# Minibinder design against a DUF4258 domain-containing protein from Nostocales

Target sequence: MFYRRIAQKDVKTVISYGEVIEENPDDTPYPSYLILDFIEGKPIHVVFSYDEATDIGYVVTAYIPDTNIWLDGFTARRQR

Starting binder: MKIKYIIFIDPDGEDDDYFYFNLYFADEDGNLSVREIKIPKPKSKDPEELRKKALKLLEIAEKEFEKYLKELENQ

Predicted structure:
């Protein structure tokens, strides 16, 4: 259940206004992106695959990042 | 980026053999169409096998979306 508790409108907001914090340009079939934004003060990560030839985006997953995994600001993972 | 459609891939349960998903095709105006799909479960929890299944899911979603667009063009 990777994003059903996050409203689709909030996912669209993250994609539209968020910060791309990781890029995977070699992903197939399309480049993918990890995008961060804060909705009502909560961090949201969206994994987004984008076909620039057709302007179709695919939301692969969306989640609230775990503070045990991510540093403050949610742009970098904690090292172990 | 000018995003014309967004495709949401939403898990919808499982049985012994398959994971089930709903695909939502969202246009710029927020109109949704829904398609149901399933994929065979991976034989292991090896990260590479899981990654291959995720890529396969995206491929299936693309094919279902192409069918949807073709149906719209025939109206």
């Amino acid at each position: 259940m990777f994003y059903r508790r996050i409203a689709q409108k909030d996912v669209k907001t993250v994609i539209s206004y968020g910060e791309v914090i990781e890029e995977n340009p070699d992903d197939t079939p399309y480049p993918s992106y990890l995008i961060l934004d804060f909705i009502e003060g909560k961090p949201i990560h969206v994994v987004f695959s984008y076909d620039e030839a057709t302007d179709i985006g695919y939301v692969v997953t969306a989640y609230i990042p775990d503070t045990n995994i991510w540093l403050d600001g949610f742009t970098a993972r904690r090292q172990r | 980026m000018k995003i014309k459609y967004i495709i949401f891939i939403d898990p919808d349960g499982e049985d012994d053999d398959y994971f089930y998903f709903n695909l939502y095709f969202a246009d710029e105006d927020g109109n949704l169409s829904v398609r149901e799909i399933k994929i065979p479960k991976p034989k292991s929890k090896d990260p590479e096998e899981l990654r291959k299944k995720a890529l396969k899911l995206l491929e299936i979603a693309e094919k279902e979306f192409e069918k949807y667009l073709k149906e719209l063009e025939n109206q």

All structures and binding effects here are model predictions, and experiments might show otherwise.

## The first strand and N-terminal loop

The first mutant, I3T/I7M/F8Y/D10E, alters the binder's N-terminal loop and first strand. The starting design has no reliable placement on the target, so the old residues have no known partners. The mutant comes out behind in the prediction. It is no more securely placed, leaving no contacts to explain the result, and the starting design remains the incumbent.

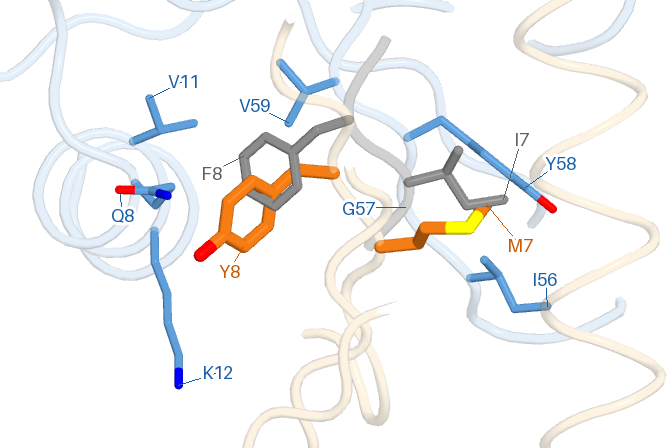
Binder F8->Y and I7->M near target Q8, V11, K12 and I56 to V59, with old side chains gray, new ones orange and target residues blue. Throughout, dashed lines are the polar contacts of just the one model drawn; the discussion ignores those that don't recur across predictions.

I3->F changes only the loop residue, again from the unplaced start. It is predicted to be helpful and becomes the incumbent. The binder now has a defined position, with F3 against target I15, F48 and Y50. A broad aromatic ring probably covers this hydrophobic patch better than branched isoleucine does.

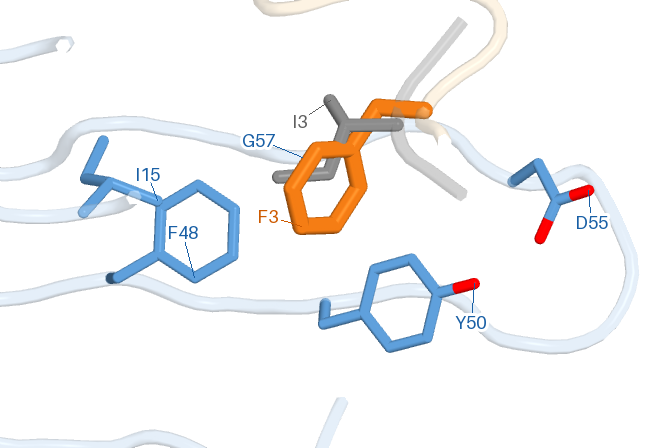
Binder I3->F beside target I15, F48 and Y50.

## The sheet and helix faces

In the binder's second strand, A26->E replaces an alanine that only grazes target K12. This is expected to enhance affinity, and it is kept. E26 lies along K12 and forms a salt bridge with it, while binder P11 picks up target Y3. The likely benefit is a side chain long enough to reach the lysine and opposite in charge.

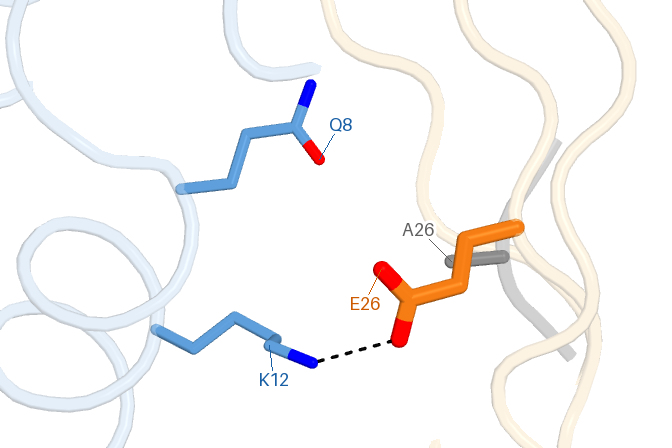
Binder A26->E with target Q8 and K12.

Next comes I7->R/Y24->F/L55->M/L58->R. Binder I7 rests on target I56 and Y58 and makes backbone hydrogen bonds to G57 and V59. Binder L58, in the helix, meets target P29, Y58 and V60, while Y24 and L55 brush target Q8 and T28 respectively. The mutant comes out far behind in the prediction and is dropped. It has no dependable binding position. Charged arginines at the hydrophobic sites 7 and 58 are plausible causes, though neither is tested alone.

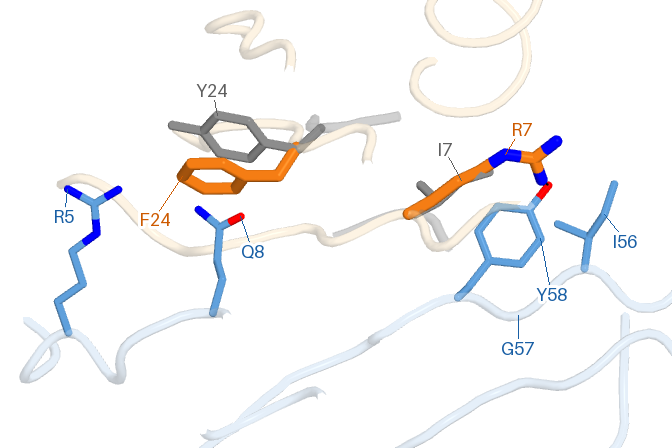
Binder I7->R and Y24->F with target R5, Q8, I56, G57 and Y58.

F3->K/K4->H/Y24->W/F65->V spans the binder's loop, sheet and helix. F3 covers the I15/F48/Y50 patch, K4 pairs its backbone with target D55, Y24 skims target Q8, and F65 touches target I56. The combination is predicted to be very harmful, so the incumbent stands. The model again cannot place the binder with confidence. Lysine seems ill suited to the patch and valine may be too short to reach I56, but the effects cannot be separated.

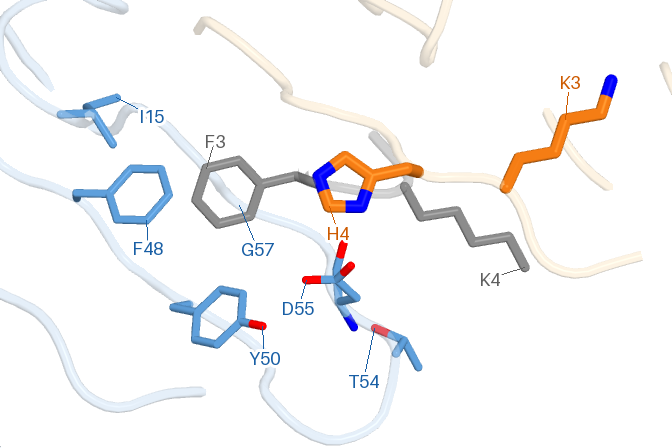
Binder F3->K and K4->H, laid onto the earlier design's pose, near target I15, F48, Y50 and D55.

F3->I/E62->Q restores the original loop residue and neutralizes a helix glutamate. Beforehand, F3 occupies its patch, while E62 lies against target Y30 and Y58 and hydrogen-bonds to Y30. The pair is expected to reduce affinity sharply and is discarded. I3 makes only glancing contacts and loses I15. Q62 touches target P29, Y30 and Y58 without the hydrogen bond, and binder M1 reaches Y50. Given the earlier result for I3->F alone, losing the ring is the likelier cause.

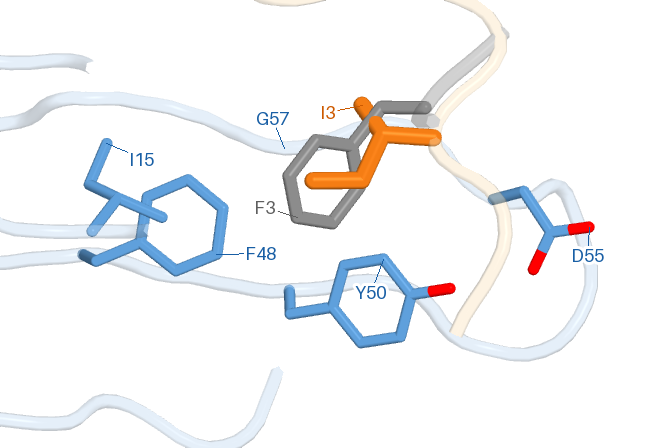
Binder F3->I beside target I15, F48 and Y50.

## Along the strand pairing

D10->E lengthens an acidic residue in the binder's first strand that has marginal contact with target Q8. It is predicted to be harmless, with no clear gain, and the incumbent stays. E10 forms a salt bridge with target R5 and a hydrogen bond to Q8. These may do little more than repay the cost of ordering and desolvating a flexible side chain.

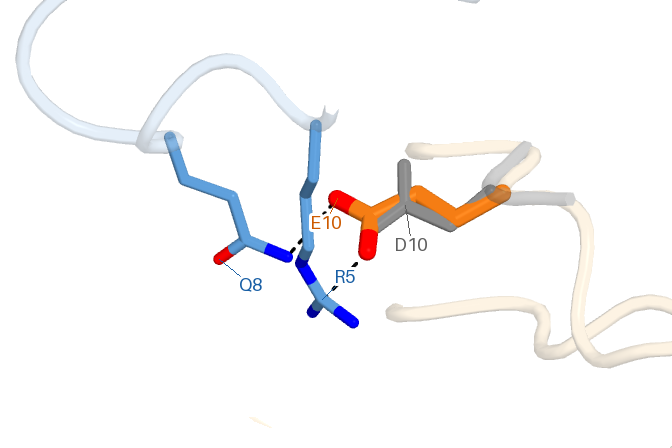
Binder D10->E with target R5 and Q8.

In I9->V/L32->Y, binder I9 starts with a backbone hydrogen bond to target V59, and L32, in the third strand, just reaches target Q8. The mutant comes out behind in the prediction and is set aside. V9 keeps the backbone bond, and Y32 both lies against Q8 and hydrogen-bonds to it. The contacts do not account for the loss.

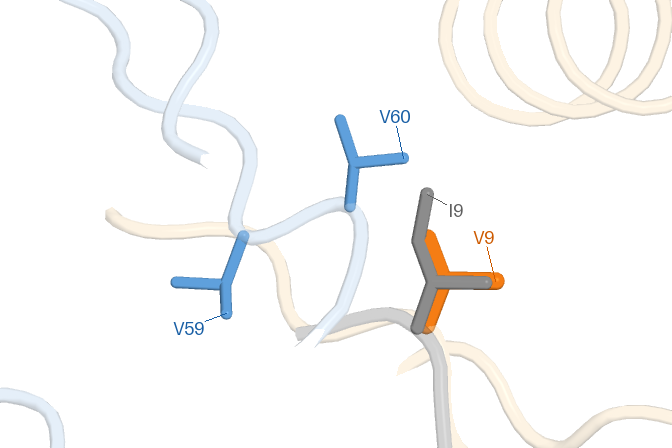
Binder I9->V beside target V59 and V60.

I6->L/K53->F combines a strand residue touching target K12 with a helix residue that has no consistent partner. The pair is expected to enhance affinity and is carried forward. L6 retains K12 and adds target F48, G57 and V59. F53 stays off the interface, and binder P11 loses Y3. Leucine branches farther from the backbone and may fit this hollow better, although F53 could contribute through the binder's own fold.

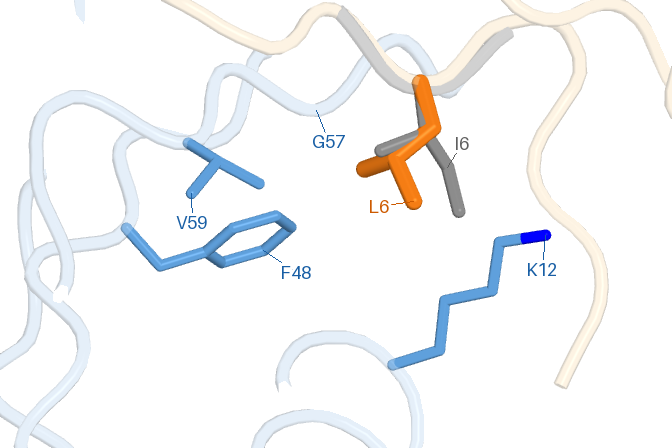
Binder I6->L among target K12, F48, G57 and V59.

## The helix and interface margins

D10->E/A54->I/L55->E/E62->G revisits position 10 and changes the helix. In this incumbent, binder D10 already forms a salt bridge with target R5, A54 has no lasting contact, L55 grazes target T28, and E62 meets target Y30 and Y58, hydrogen-bonding to Y30. This mutant comes out ahead in the prediction and takes over.

E10 keeps the salt bridge, I54 remains away from the target, E55 settles against target P29, and G62 only brushes Y58. Elsewhere, binder M1 gains a backbone hydrogen bond to target I15 and contacts with V20 and Y33. A small shift in seating may be responsible, but no single replacement can take the credit. The hydrogen bond to Y30 appears dispensable.

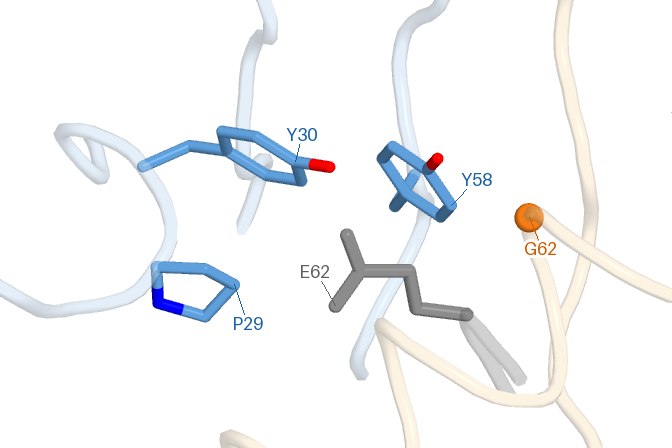
Binder E62->G near target P29, Y30 and Y58.

K2->N replaces a binder loop residue in light contact with target Y50 and D55. The prediction is essentially level, and K2 stays. N2 skims the same residues, suggesting that the lysine's charge contributes little despite the nearby aspartate.

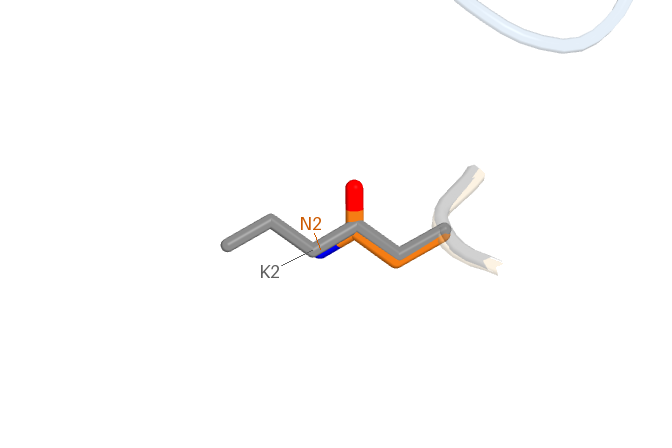
Binder K2->N, with no target residue close enough to draw.

E55->S shortens the binder helix residue lying against target P29. Expected affinity is about unchanged, so E55 is retained. S55 only grazes target T28 and P29, which implies that the glutamate's fuller contact is worth little.

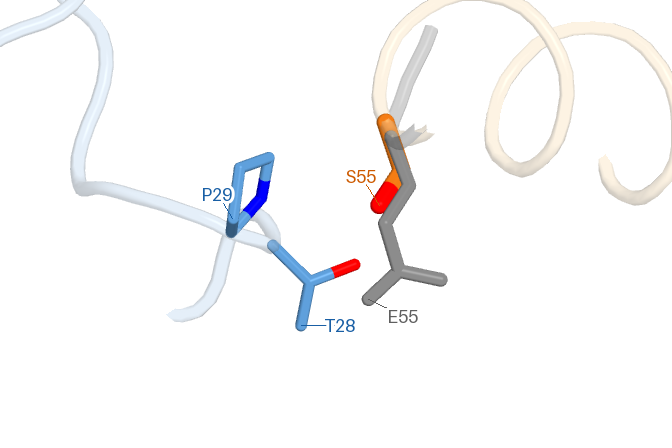
Binder E55->S near target T28 and P29.

P11->L/K38->R alters positions in the binder's first and third strands that have no persistent target contact. It is predicted to be harmless but no improvement, and is not adopted. Neither new side chain engages the target, which probably explains the indifference.

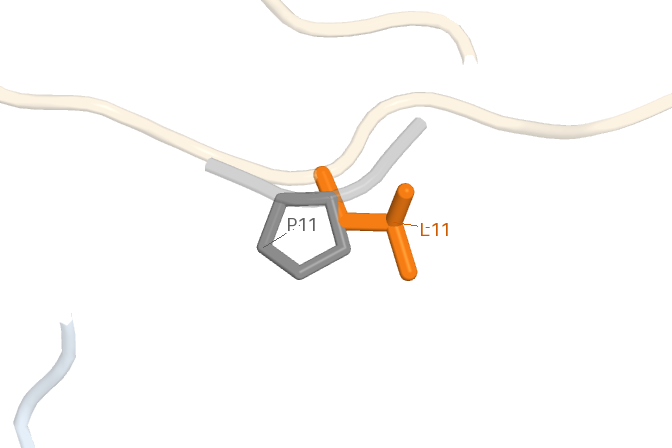
Binder P11->L, with no target residue near enough to show.

## Around target Q8, F48 and Y58

Y24->I/L32->Q changes the binder's sheet where Y24 brushes target R5 and Q8, and L32 brushes Q8. The pair is predicted to be helpful and becomes the incumbent. Q32 hydrogen-bonds to Q8, I24 stays in faint contact with it, and binder L6 loses target V59. A flexible amide suits Q8, but Y32 also made such a bond in a losing mutant, so side-chain size or the change at 24 may matter too.

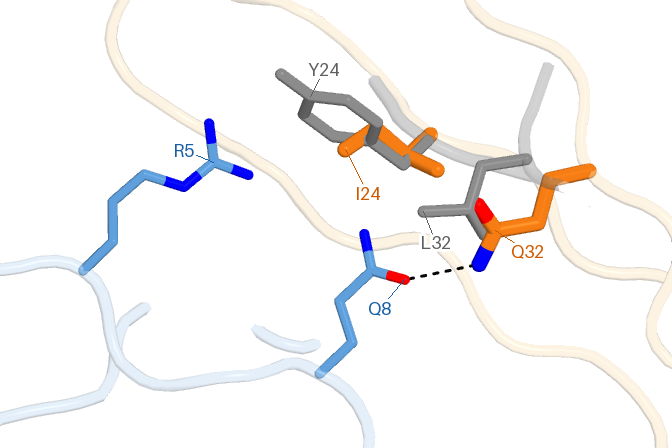
Binder Y24->I and L32->Q with target R5 and Q8.

F3->I/E55->L returns both binder positions to their starting residues. F3 covers target I15, F48 and Y50, while E55 now touches target T28 and P29 and hydrogen-bonds to T28. The mutant is expected to reduce affinity and is dropped. I3 keeps F48 and Y50 but misses I15, and L55 keeps only P29. Binder K2 gains a backbone hydrogen bond to Y50, but M1 loses its bond to I15 and its contacts with target V20 and I35. Since position 55 tolerated serine, the ring's removal is again the stronger suspect.

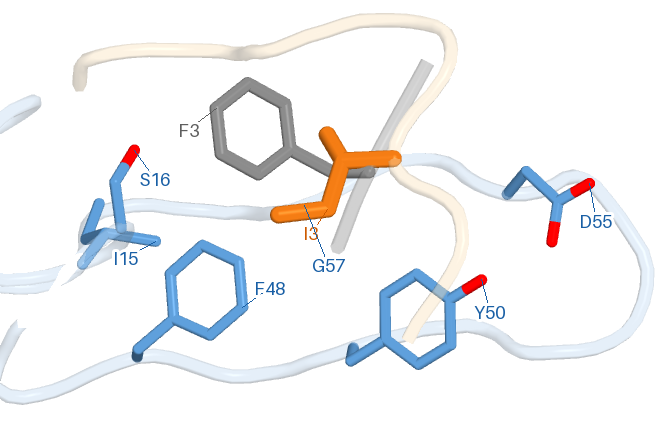
Binder F3->I with target I15, S16, F48 and Y50.

Q32->S/L58->Y replaces the binder glutamine bonded to target Q8 and the helix leucine resting on target P29 and Y58. It comes out far behind in the prediction, and the incumbent holds. S32 scarcely reaches Q8. The new tyrosine keeps the leucine's partners, adds target Y30 and S49, and hydrogen-bonds to S49. However, binder F8 loses target K12, and binder A61 loses target Y58. The larger ring may wedge the surfaces apart, though the lost bond to Q8 could also contribute.

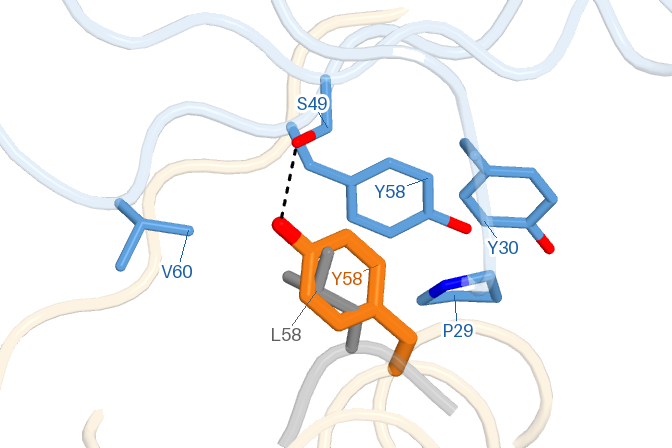
Binder L58->Y among target P29, Y30, S49, Y58 and V60.

## What the target wants from a binder

The best design is the incumbent established by Y24->I/L32->Q. It comes out far ahead of the start in the prediction and has a confidently modelled interface.

Final binder: MKFKYLIFIEPDGEDDDYFYFNLIFEDEDGNQSVREIKIPKPKSKDPEELRKFIEKLLEIAGKEFEKYLKELENQ

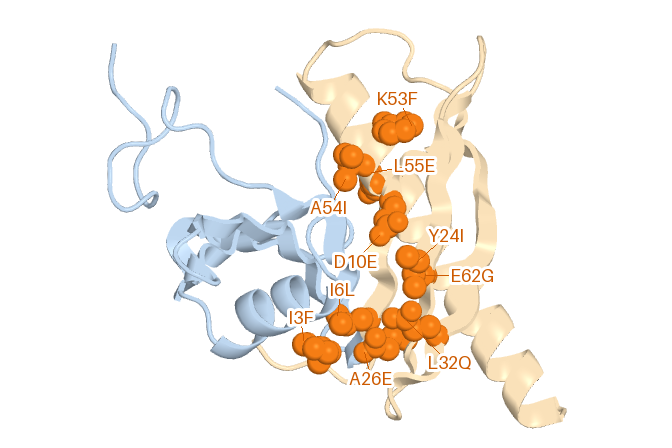
The final complex, with the target pale blue, the binder pale orange and side chains that differ from the start as orange spheres.

The predictions favor a binder that extends the target's sheet, with K4, Y5, I7 and I9 making backbone hydrogen bonds along target D55, G57 and V59. Hydrophobic side chains flank this pairing. Binder L6 and F8 meet target K12, with L6 also reaching F48 and F8 reaching Q8, V11 and V59. On the other face, binder Y5, I7, L58, A61 and F65 together cover target I56, Y58 and P29. At the N-terminus, M1 bonds to the backbone of target I15 and lies against V20, Y33, I35 and F48.

The best-supported side-chain choices are phenylalanine at binder position 3, on the I15/F48/Y50 patch, and glutamate at 26, opposite target K12. Each improves the prediction alone. Leucine at 6 and glutamine at 32 with isoleucine at 24 are favored only as parts of combinations. Either acid serves at 10, facing target R5, while positions 2, 11, 38 and 55 tolerate some change.

The predictions argue against giving up the ring at binder position 3 and, less directly, against charge at 7 or 58 and extra bulk at 58. Added polar contacts do not reliably improve predicted affinity, and they appear a poor trade when the surrounding hydrophobic fit suffers.